# A nanobody against a Thermoprotei transcription elongation factor

Target, a transcription elongation factor from Thermoprotei: MGRRKKRKKVVPKVVKRLPKIFLCPNCGRQSLSIAMTPIEGSDYSEAVARCGECGLCIKVVVPKLYQPVDAYGKVIDIFESFEGDIEEAISRNECIGGGANTNEPGESGEVPP

Starting nanobody, numbered sequentially along the chain: QVQLQESGGGLVQPGGSLRLSCAASGDISNYFWNGWYRQSPGKQRELVATIFGSGGTHHVYSVKGRFTISRENAKNAWYLQMNSLKPEDTGVYYCHAMSLDGRSSWGQGTQVTVSS

Modelled complex:
């Protein structure tokens, strides 16, 4: 029994209470969180990356086994390839990406990588 | 973990140019993020530009059209070409590298001063 209870707030055990925070590709602060939500009926999850400082929001669909760090690589790819106005998307509270956008040739009901 | 060394800072008049270089002590092919930040007196360090592992680049709005980041993977180095410099570009410039597994390195900083 590990003891060390820290006393009280034991937990956020690392846990899901605070997902790993990443560097935001738009503002460069360590403020981008990624939430993973399984997509019903599929082997995929939706990753939503959101920056608490500048408001960037990027969605990408990834295989269900991806961890947030794996999704982060895809988030960076979407940011790099986005040809629209990022600041306008932020001002409209819109997320970039989101599955309606496909860079994958195959299609399948499966999501792009 | 790589060690980073900046060079190329200095004193320059408004409208002038400088080229900063960041040399890494080892292979940077696993670093998907190679960036430049700057810190003006009394302010927090802020992003200036990034080049990603794919070669894609991002420049913050205040420097678009004036600064250009580039990278030479074979030399383990990346650069910031700074043109049309303004007094508000004055600050200490730091290079930064981060890998997907969380390893991060910063240089020690090089001073850029834009003044008449």
């Amino acid at each position: 029994m590990g003891r060390r209870k820290k006393r009280k707030k034991v937990v956020p055990k690392v846990v899901k209470r605070l997902p790993k925070i990443f560097l935001c590709p738009n503002c460069g602060r360590q403020s981008l969180s990624i939430a993973m939500t399984p997509i019903e009926g599929s082997d995929y999850s939706e990753a939503v990356a959101r920056c608490g400082e500048c408001g960037l929001c990027i969605k990408v669909v990834v295989p269900k086994l991806y961890q947030p760090v794996d999704a982060y690589g895809k988030v960076i790819d979407i940011f790099e390839s986005f040809e629209g106005d990022i600041e306008e998307a932020i001002s409209r509270n819109e997320c970039i990406g989101g599955g309606a956008n496909t860079n994958e040739p195959g299609e399948s009901g499966e999501v792009p990588p | 973990q790589v060690q980073l060394q900046e060079s190329g800072g200095g004193l320059v008049q408004p409208g002038g140019s400088l080229r900063l270089s960041c040399a890494a002590s080892g292979d940077i092919s696993n670093y998907f993020w190679n960036g430049w930040y700057r810190q003006s007196p009394g302010k927090q360090r802020e992003l200036v530009a990034t080049i990603f592992g794919s070669g894609g680049t991002h420049h913050v709005y205040s420097v678009k059209g004036r600064f250009t980041i580039s990278r030479e993977n074979a030399k383990n180095a990346w650069y910031l070409q700074m043109n049309s410099l303004k007094p508000e570009d004055t600050g200490v410039y730091y290079c930064h590298a981060m890998s997907l597994d969380g390893r991060s390195s910063w240089g020690q900083g090089t001073q850029v001063t834009v003044s008449s």

All structures and effects on binding are estimates from a structure prediction model, not measurements.

## Round 1: p.Trp33Tyr + p.His58Met

The binder's Trp33, in CDR1, lies against the target's Leu23, Cys24, Pro25 and Gly28. His58, in CDR2, hydrogen-bonds to the backbone of target Pro25 and Asn26 and contacts Asn26 and Phe79.

The variant is a drop, predicted to bind far worse than the starting design, which remains the baseline. No reliable complex emerges. Tyrosine covers less surface than tryptophan, and methionine lacks histidine's hydrogen-bonding ring, so either could contribute.

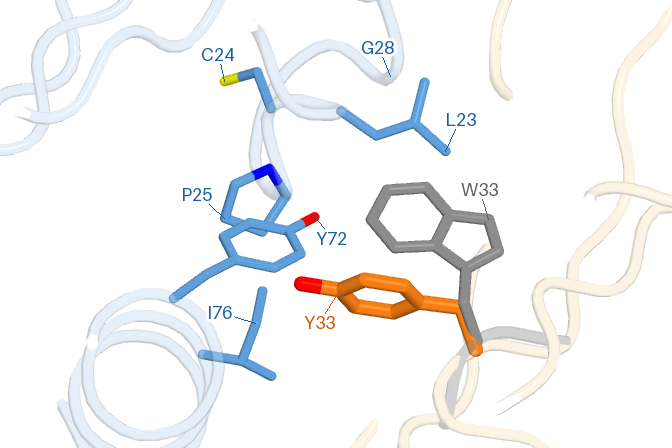
p.Trp33Tyr overlaid on the baseline pose near target Leu23, Pro25 and Gly28, with the old side chain gray, the new one orange and target residues blue. Throughout, dashed lines are the polar contacts of just the one model drawn; the discussion ignores those that don't recur across predictions.

## Round 2: p.Phe32Trp + p.Leu100Asn

The binder's Phe32 (CDR1) rests on Tyr72 and Ile76 of a target helix, and its Leu100 (CDR3) also meets Tyr72.

After these changes, the binder is expected to hold on far more loosely than the baseline, which stays. Its placement is uncertain. A bulkier ring and a polar amide may both be poor fits for this hydrophobic patch.

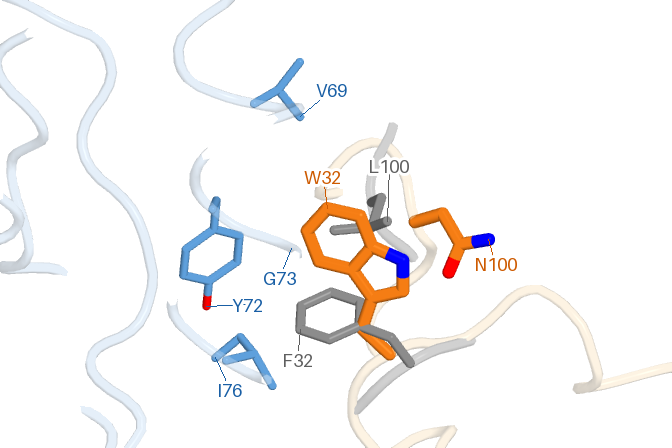
p.Phe32Trp + p.Leu100Asn overlaid on the baseline pose near target Tyr72 and Ile76.

## Round 3: p.Phe52Trp + p.Ser54Thr

In CDR2, Phe52 nestles among the target's Pro25, Ile76, Phe79 and Glu80, while Ser54 hydrogen-bonds to Glu80.

With both introduced, the computed verdict is severe impairment, and neither is kept. The model cannot settle on a pose. Both residues keep their chemical character but grow, so crowding is a plausible cause.

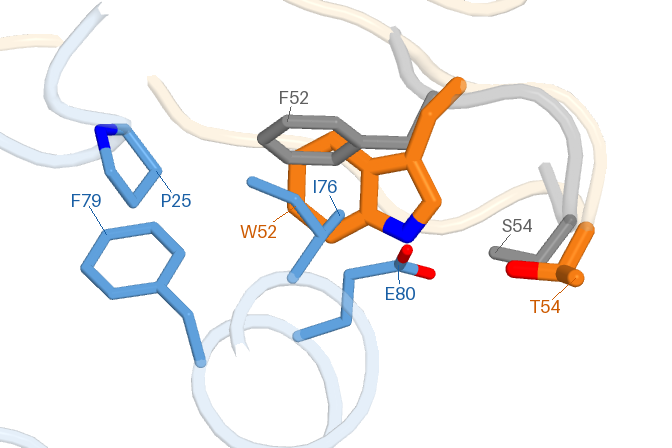
p.Phe52Trp + p.Ser54Thr overlaid on the baseline pose near target Pro25, Ile76, Phe79 and Glu80.

## Round 4: p.Ser54Met + p.Gly56Tyr

Both CDR2 positions face the target's Glu80: Ser54 hydrogen-bonds to it, and Gly56 only grazes it.

This pair, as modeled, appears to impair binding greatly and is discarded. There is no dependable pose to inspect. Two large, uncharged side chains may sit badly in a short stretch of loop pressed against an acidic residue.

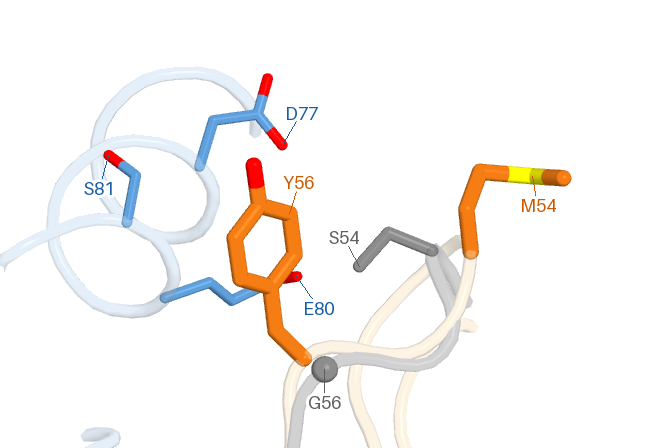
p.Ser54Met + p.Gly56Tyr overlaid on the baseline pose near target Asp77, Glu80 and Ser81.

## Round 5: p.Trp33Phe + p.Phe52Asp

The binder's Trp33 covers target Leu23, Cys24, Pro25 and Gly28, and its Phe52 spans Pro25, Ile76, Phe79 and Glu80.

This variant is a drop, with far worse predicted binding. It yields no trustworthy complex. Aspartate would put a negative charge in a largely hydrophobic site beside Glu80, making it the likelier culprit, though the pair does not isolate it.

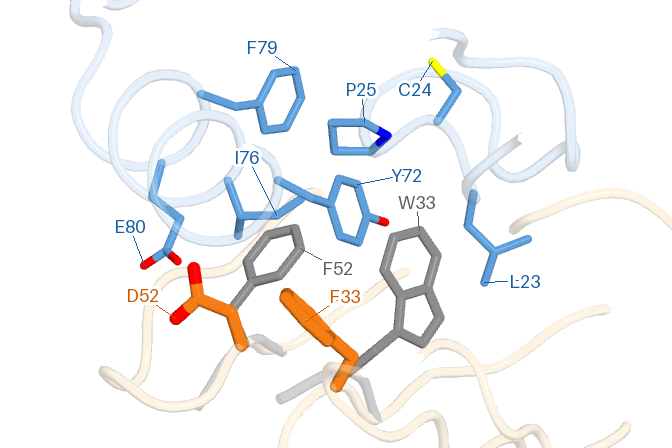
p.Trp33Phe + p.Phe52Asp overlaid on the baseline pose near target Leu23, Pro25, Ile76 and Phe79.

## Round 6: p.Ser54Gly + p.Leu100Asp

The binder's Ser54 offers a hydrogen bond to target Glu80, and its Leu100 leans on Tyr72.

After the two changes, the modeled grip is much looser than the baseline's, and the pair is set aside. The docking is unresolved. Glycine gives up a hydroxyl, while aspartate brings charge to a nonpolar contact, and their effects cannot be separated here.

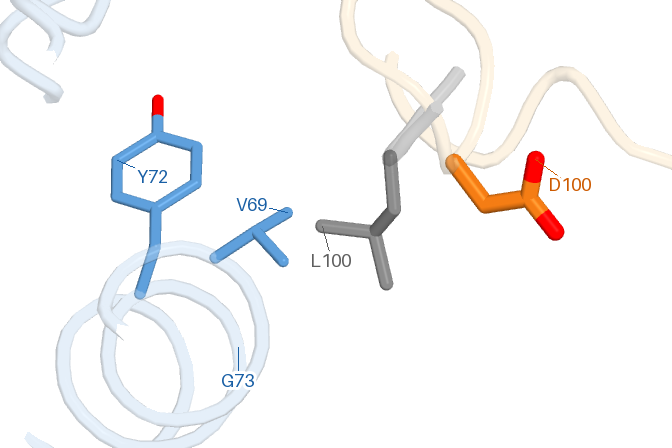
p.Leu100Asp overlaid on the baseline pose near target Val69, Tyr72 and Gly73.

## Round 7: p.Phe52Val + p.Leu100Gln

The binder's Phe52 bridges target Pro25 and the helix bearing Ile76, Phe79 and Glu80. Leu100 contacts Tyr72.

If these are introduced, the predicted verdict is a large impairment, so the baseline stands. No convincing pose is found. Valine is probably too short to span the site as phenylalanine does, and glutamine makes the Tyr72 contact more polar.

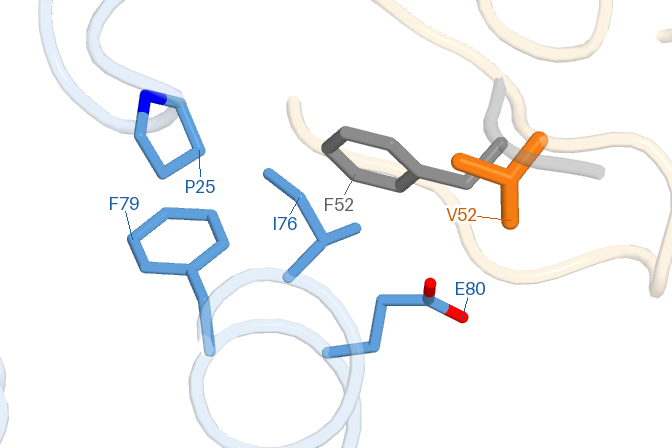
p.Phe52Val overlaid on the baseline pose near target Pro25, Ile76, Phe79 and Glu80.

## Round 8: p.His58Ile + p.His96Ile

The binder's His58 hydrogen-bonds to the target backbone at Pro25 and Asn26 and touches Phe79. His96, in CDR3, just brushes Leu23.

The double isoleucine appears in the model to weaken binding sharply and is not retained. The complex is poorly defined. As in round 1, position 58 becomes nonpolar, which may suit this partly polar edge badly.

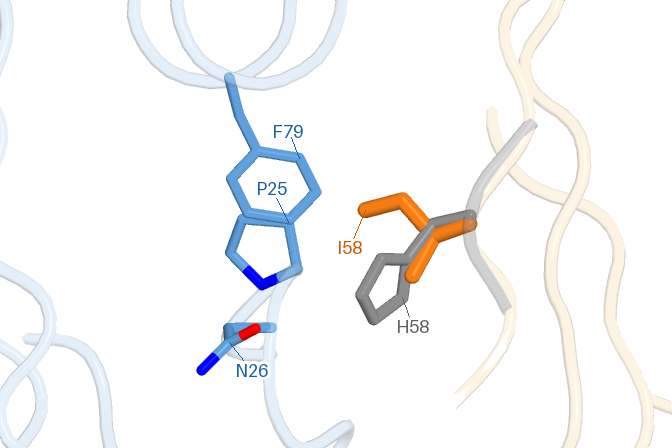
p.His58Ile overlaid on the baseline pose near target Pro25, Asn26 and Phe79.

## Round 9: p.Phe32Asn + p.Leu100Ile

The binder's Phe32 sits against target Tyr72 and Ile76, with Leu100 also on Tyr72.

The variant is a drop, computed to bind far worse. Asn32 makes no lasting contact, and Ile100 only skims Val69. Binder Trp33 leaves Leu23, Cys24 and Pro25 for Ile76, while Met98 picks up Tyr72. That rearrangement apparently cannot replace the lost hydrophobic packing.

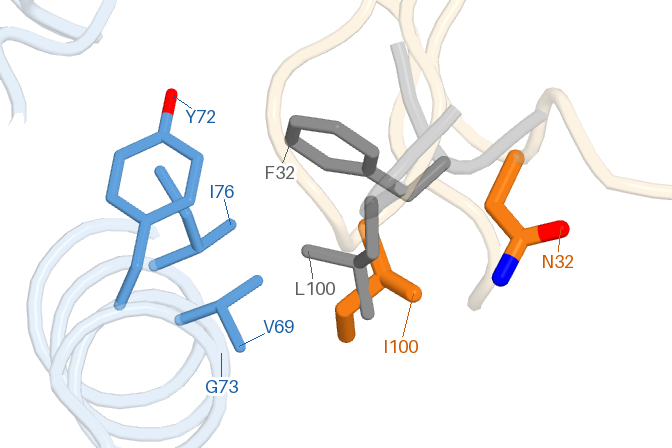
p.Phe32Asn + p.Leu100Ile near target Val69, Tyr72 and Ile76.

## Round 10: p.Phe32Trp + p.Ser54Val

The binder's Phe32 contacts target Tyr72 and Ile76, and its Ser54 is hydrogen-bonded to Glu80.

After this pair, the binder is predicted to hold far more loosely, and the baseline is unchanged. No pose can be trusted. Tryptophan may be too large, as suspected in round 2, and valine puts a branched, nonpolar group beside a carboxylate.

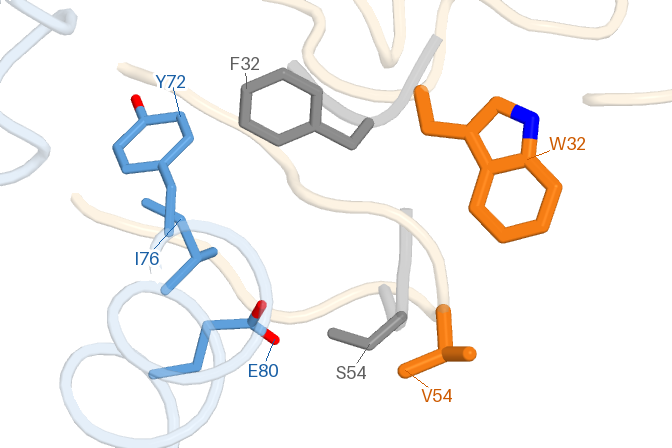
p.Phe32Trp + p.Ser54Val overlaid on the baseline pose near target Tyr72, Ile76 and Glu80.

## Round 11: p.Gly53Arg + p.Ser54Gly

In CDR2, Gly53 has no consistent contact with the target, and Ser54 hydrogen-bonds to Glu80.

With both introduced, the predicted verdict is improvement, and this becomes the baseline. Arg53 forms a salt bridge with target Asp77. The backbones of binder Gly54, Gly55 and Gly56 now hydrogen-bond to Glu80, although Trp33 loses Cys24.

Glycine may let the loop curl around the carboxylate while arginine anchors it a helical turn away. The same glycine is part of the round 6 loss, so its value may depend on its partner.

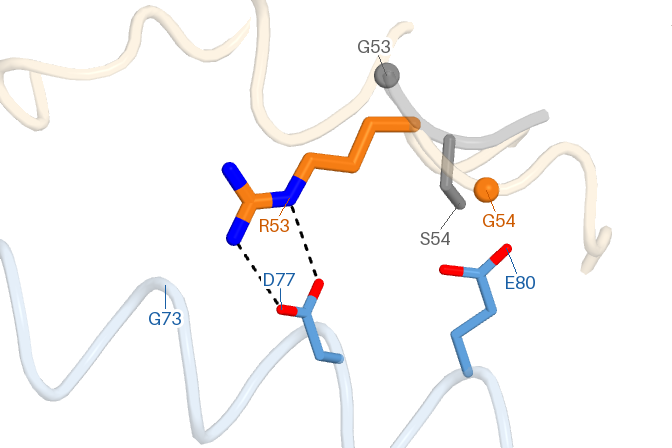
p.Gly53Arg + p.Ser54Gly near target Gly73, Asp77 and Glu80.

## Round 12: p.His58Arg + p.Asp101Tyr

The binder's His58 now hydrogen-bonds to the backbone of target Asn26 and rests on Phe79. Asp101, in CDR3, lightly touches Lys20 and Val69.

The modeled pair appears to enhance binding, and both changes join the baseline. Arg58 keeps Phe79 but not the hydrogen bond, and Tyr101 merely grazes Val69. These contacts do not explain the gain, though a higher net positive charge might suit the acidic helix.

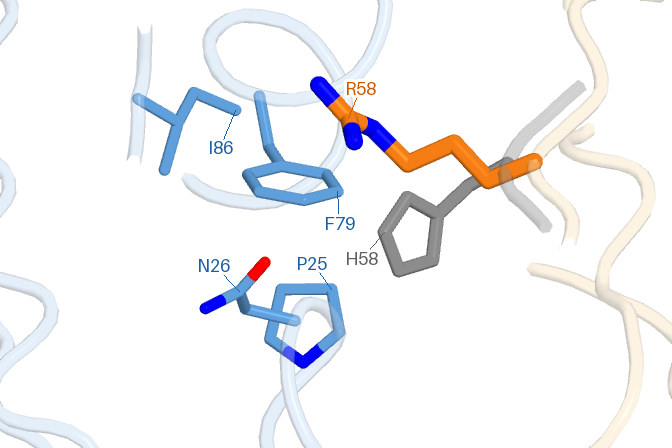
p.His58Arg near target Pro25, Asn26, Phe79 and Ile86.

## Round 13: p.Trp33Phe + p.Gly56Lys

In this baseline, the binder's Trp33 contacts target Leu23 and Ile76 and hydrogen-bonds to Tyr72. Gly56 bonds to Glu80 through its backbone.

The variant is a keeper, predicted to bind better, and is the new baseline. Phe33 lies against Tyr72 and Ile76. Lys56 preserves the backbone bond, packs along Glu80 and reaches Glu83 for a salt bridge.

The added charge pairing is a plausible reason, though neither change is isolated. Phe33 is at least tolerated here, which strengthens the suspicion of Asp52 in round 5.

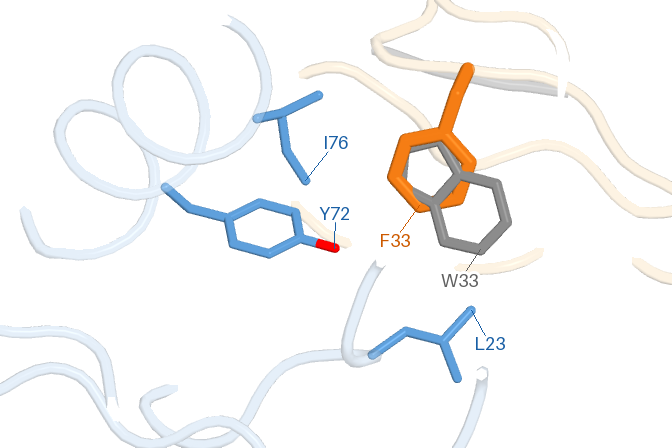
p.Trp33Phe near target Leu23, Tyr72 and Ile76.

## Round 14: p.Arg53Lys + p.Arg58Phe

The binder's Arg53 pairs with target Asp77, and its Arg58 lies on Phe79.

After these changes, the expected hold is far looser than the baseline's, so both arginines stay. The model gives no firm pose. Lysine keeps the charge but lacks arginine's forked hydrogen-bonding group, and phenylalanine removes a charge altogether. Either could matter.

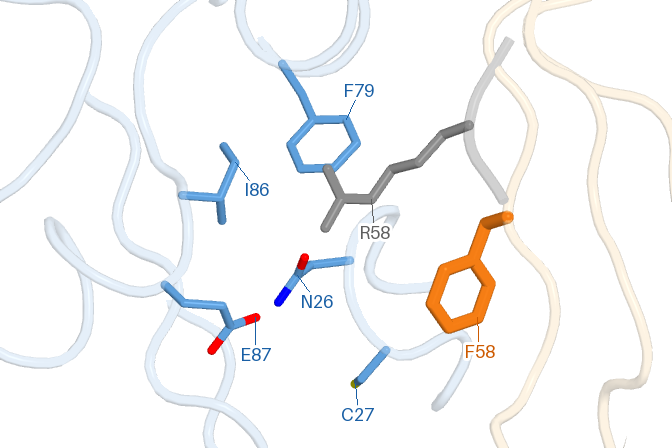
p.Arg58Phe near target Asn26, Cys27, Phe79 and Ile86.

## Round 15: p.Phe33Tyr + p.Arg58Ser

The binder's Phe33 contacts target Tyr72 and Ile76, and its Arg58 contacts Phe79.

If both are introduced, the computed verdict is heavy impairment, and the baseline is retained. Tyr33 keeps its packing and adds a hydrogen bond to Tyr72, but Ser58 has no stable contact. Losing arginine's reach and charge seems the more likely cause.

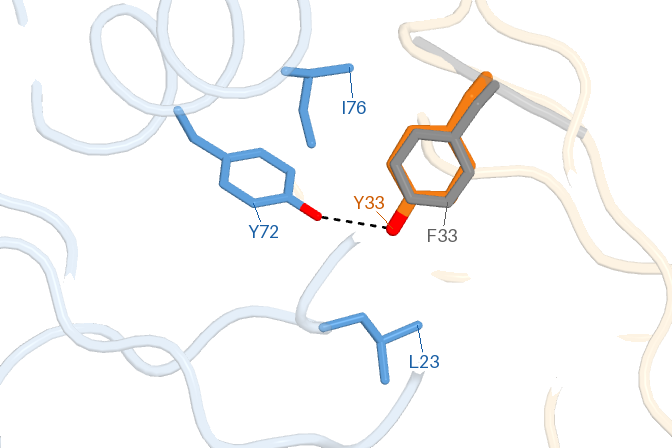
p.Phe33Tyr near target Leu23, Tyr72 and Ile76.

## Round 16: p.Phe33Ile + p.Arg53Trp

The binder's Phe33 presses on target Tyr72 and Ile76, while Arg53 makes the salt bridge to Asp77.

Modeled together, the changes appear to damage binding severely, and neither goes forward. The binder's position is uncertain. Tryptophan cannot pair charges with aspartate, and isoleucine lacks the flat ring that presumably suits Tyr72.

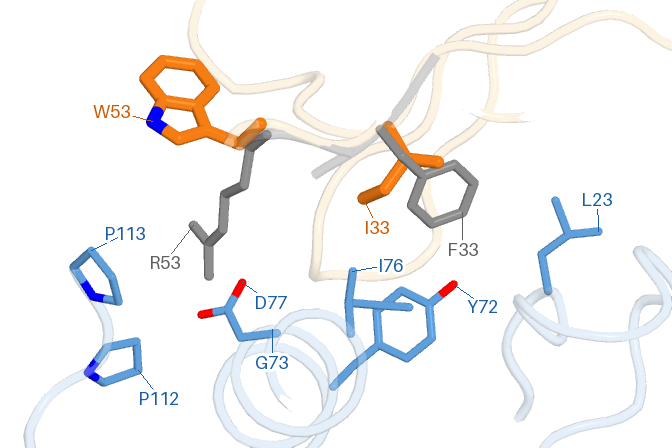
p.Phe33Ile + p.Arg53Trp overlaid on the baseline pose near target Tyr72, Ile76 and Asp77.

## Round 17: p.Lys56Tyr + p.Leu100Met

The binder's Lys56 packs against and hydrogen-bonds to target Glu80, and pairs with Glu83. Leu100 now has only a glancing contact with Val69.

This variant is a drop, with much worse predicted binding. Tyr56 retains the Glu80 contacts but loses the salt bridge, and Met100 stays as marginal as leucine. That points to the charge at position 56, without proving it.

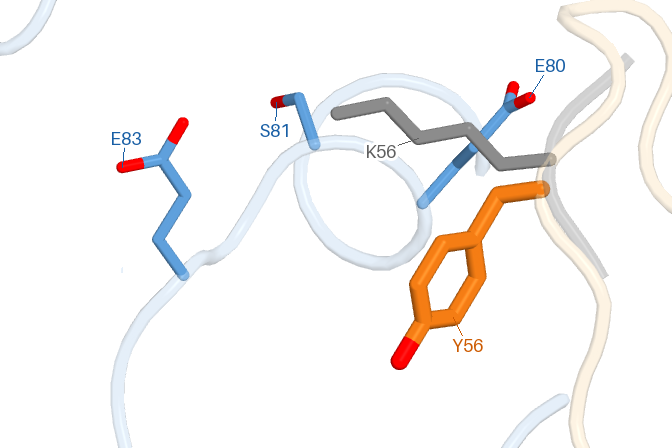
p.Lys56Tyr near target Glu80, Ser81 and Glu83.

## Round 18: p.Phe32Leu + p.Gly55Ser

The binder's Phe32 now rests on target Tyr72 and Gly73, and the Gly55 backbone hydrogen-bonds to Glu80.

After the pair, the binder is modeled as holding far more loosely, and the baseline stays. The pose shifts, neither new residue keeps a regular contact, and binder Phe33 loses Tyr72. Leucine may lie less well on the helix, and serine may distort the turn around Glu80.

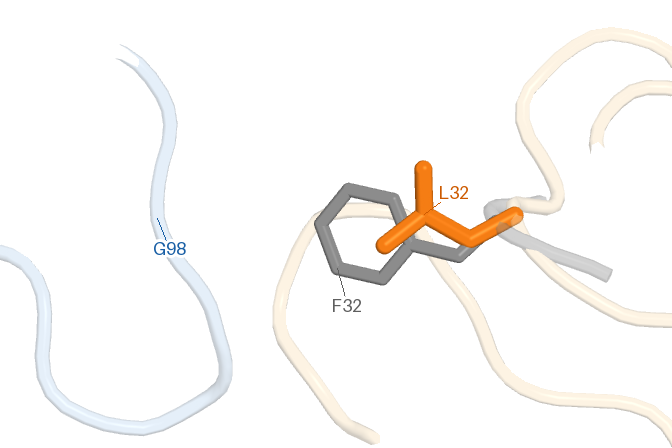
p.Phe32Leu near target Gly98, with the earlier binder overlaid on the variant's pose.

## Round 19: p.Phe32His + p.Gly55Tyr

The binder's Phe32 covers target Tyr72 and Gly73, and Gly55 lends its backbone to Glu80.

With these introduced, the predicted verdict is major impairment, and both are rejected. No credible pose results. Histidine is more polar than phenylalanine, and tyrosine may deny the turn the flexibility it has with glycine.

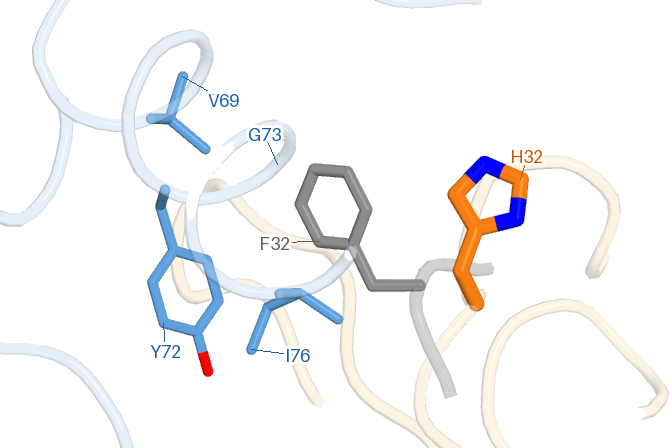
p.Phe32His overlaid on the baseline pose near target Tyr72, Gly73 and Ile76.

## The final design

The best design is the round 13 baseline, carrying p.Trp33Phe + p.Gly53Arg + p.Ser54Gly + p.Gly56Lys + p.His58Arg + p.Asp101Tyr. It is predicted to bind far better than the start, with a confidently modeled interface.

Final sequence: QVQLQESGGGLVQPGGSLRLSCAASGDISNYFFNGWYRQSPGKQRELVATIFRGGKTRHVYSVKGRFTISRENAKNAWYLQMNSLKPEDTGVYYCHAMSLYGRSSWGQGTQVTVSS

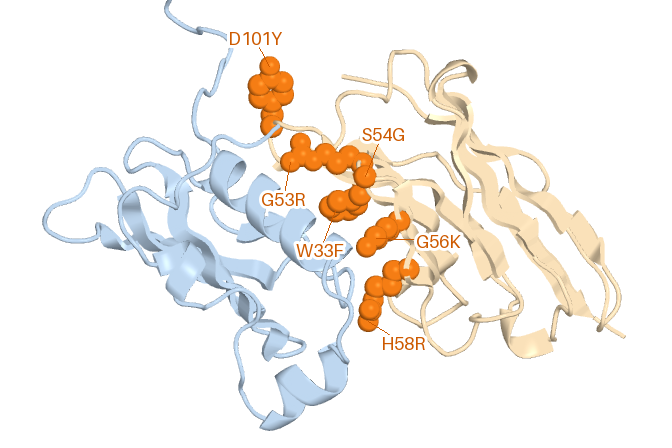
The whole final complex, with the target pale blue, the binder pale orange and side chains that differ from the start as orange spheres.

## What this target wants

The predictions favor aromatic packing beside charge pairing. Binder Phe32 and Phe33 cover the target's Tyr72, Gly73 and Ile76, while Phe52 fits among Pro25, Ile76, Phe79 and Glu80. For the acidic residues, they favor arginine at binder position 53 for Asp77, lysine at 56 for Glu83, and glycines at 54 and 55 whose backbones meet Glu80. Arg58 supplies a long, charged side chain on Phe79.

Support comes from positions never varied on their own: binder His96 and Met98 on target Leu23, and the unchanged framework residues Tyr37, Gln44 and Leu47 on the Cys27 to Arg29 loop.

The predictions argue against replacing Phe32 or Phe52, putting a nonaromatic residue at 33, adding bulk at 54 or 55, or removing the positive charges from CDR2. Because every round pairs its changes, these preferences are inferences from combinations.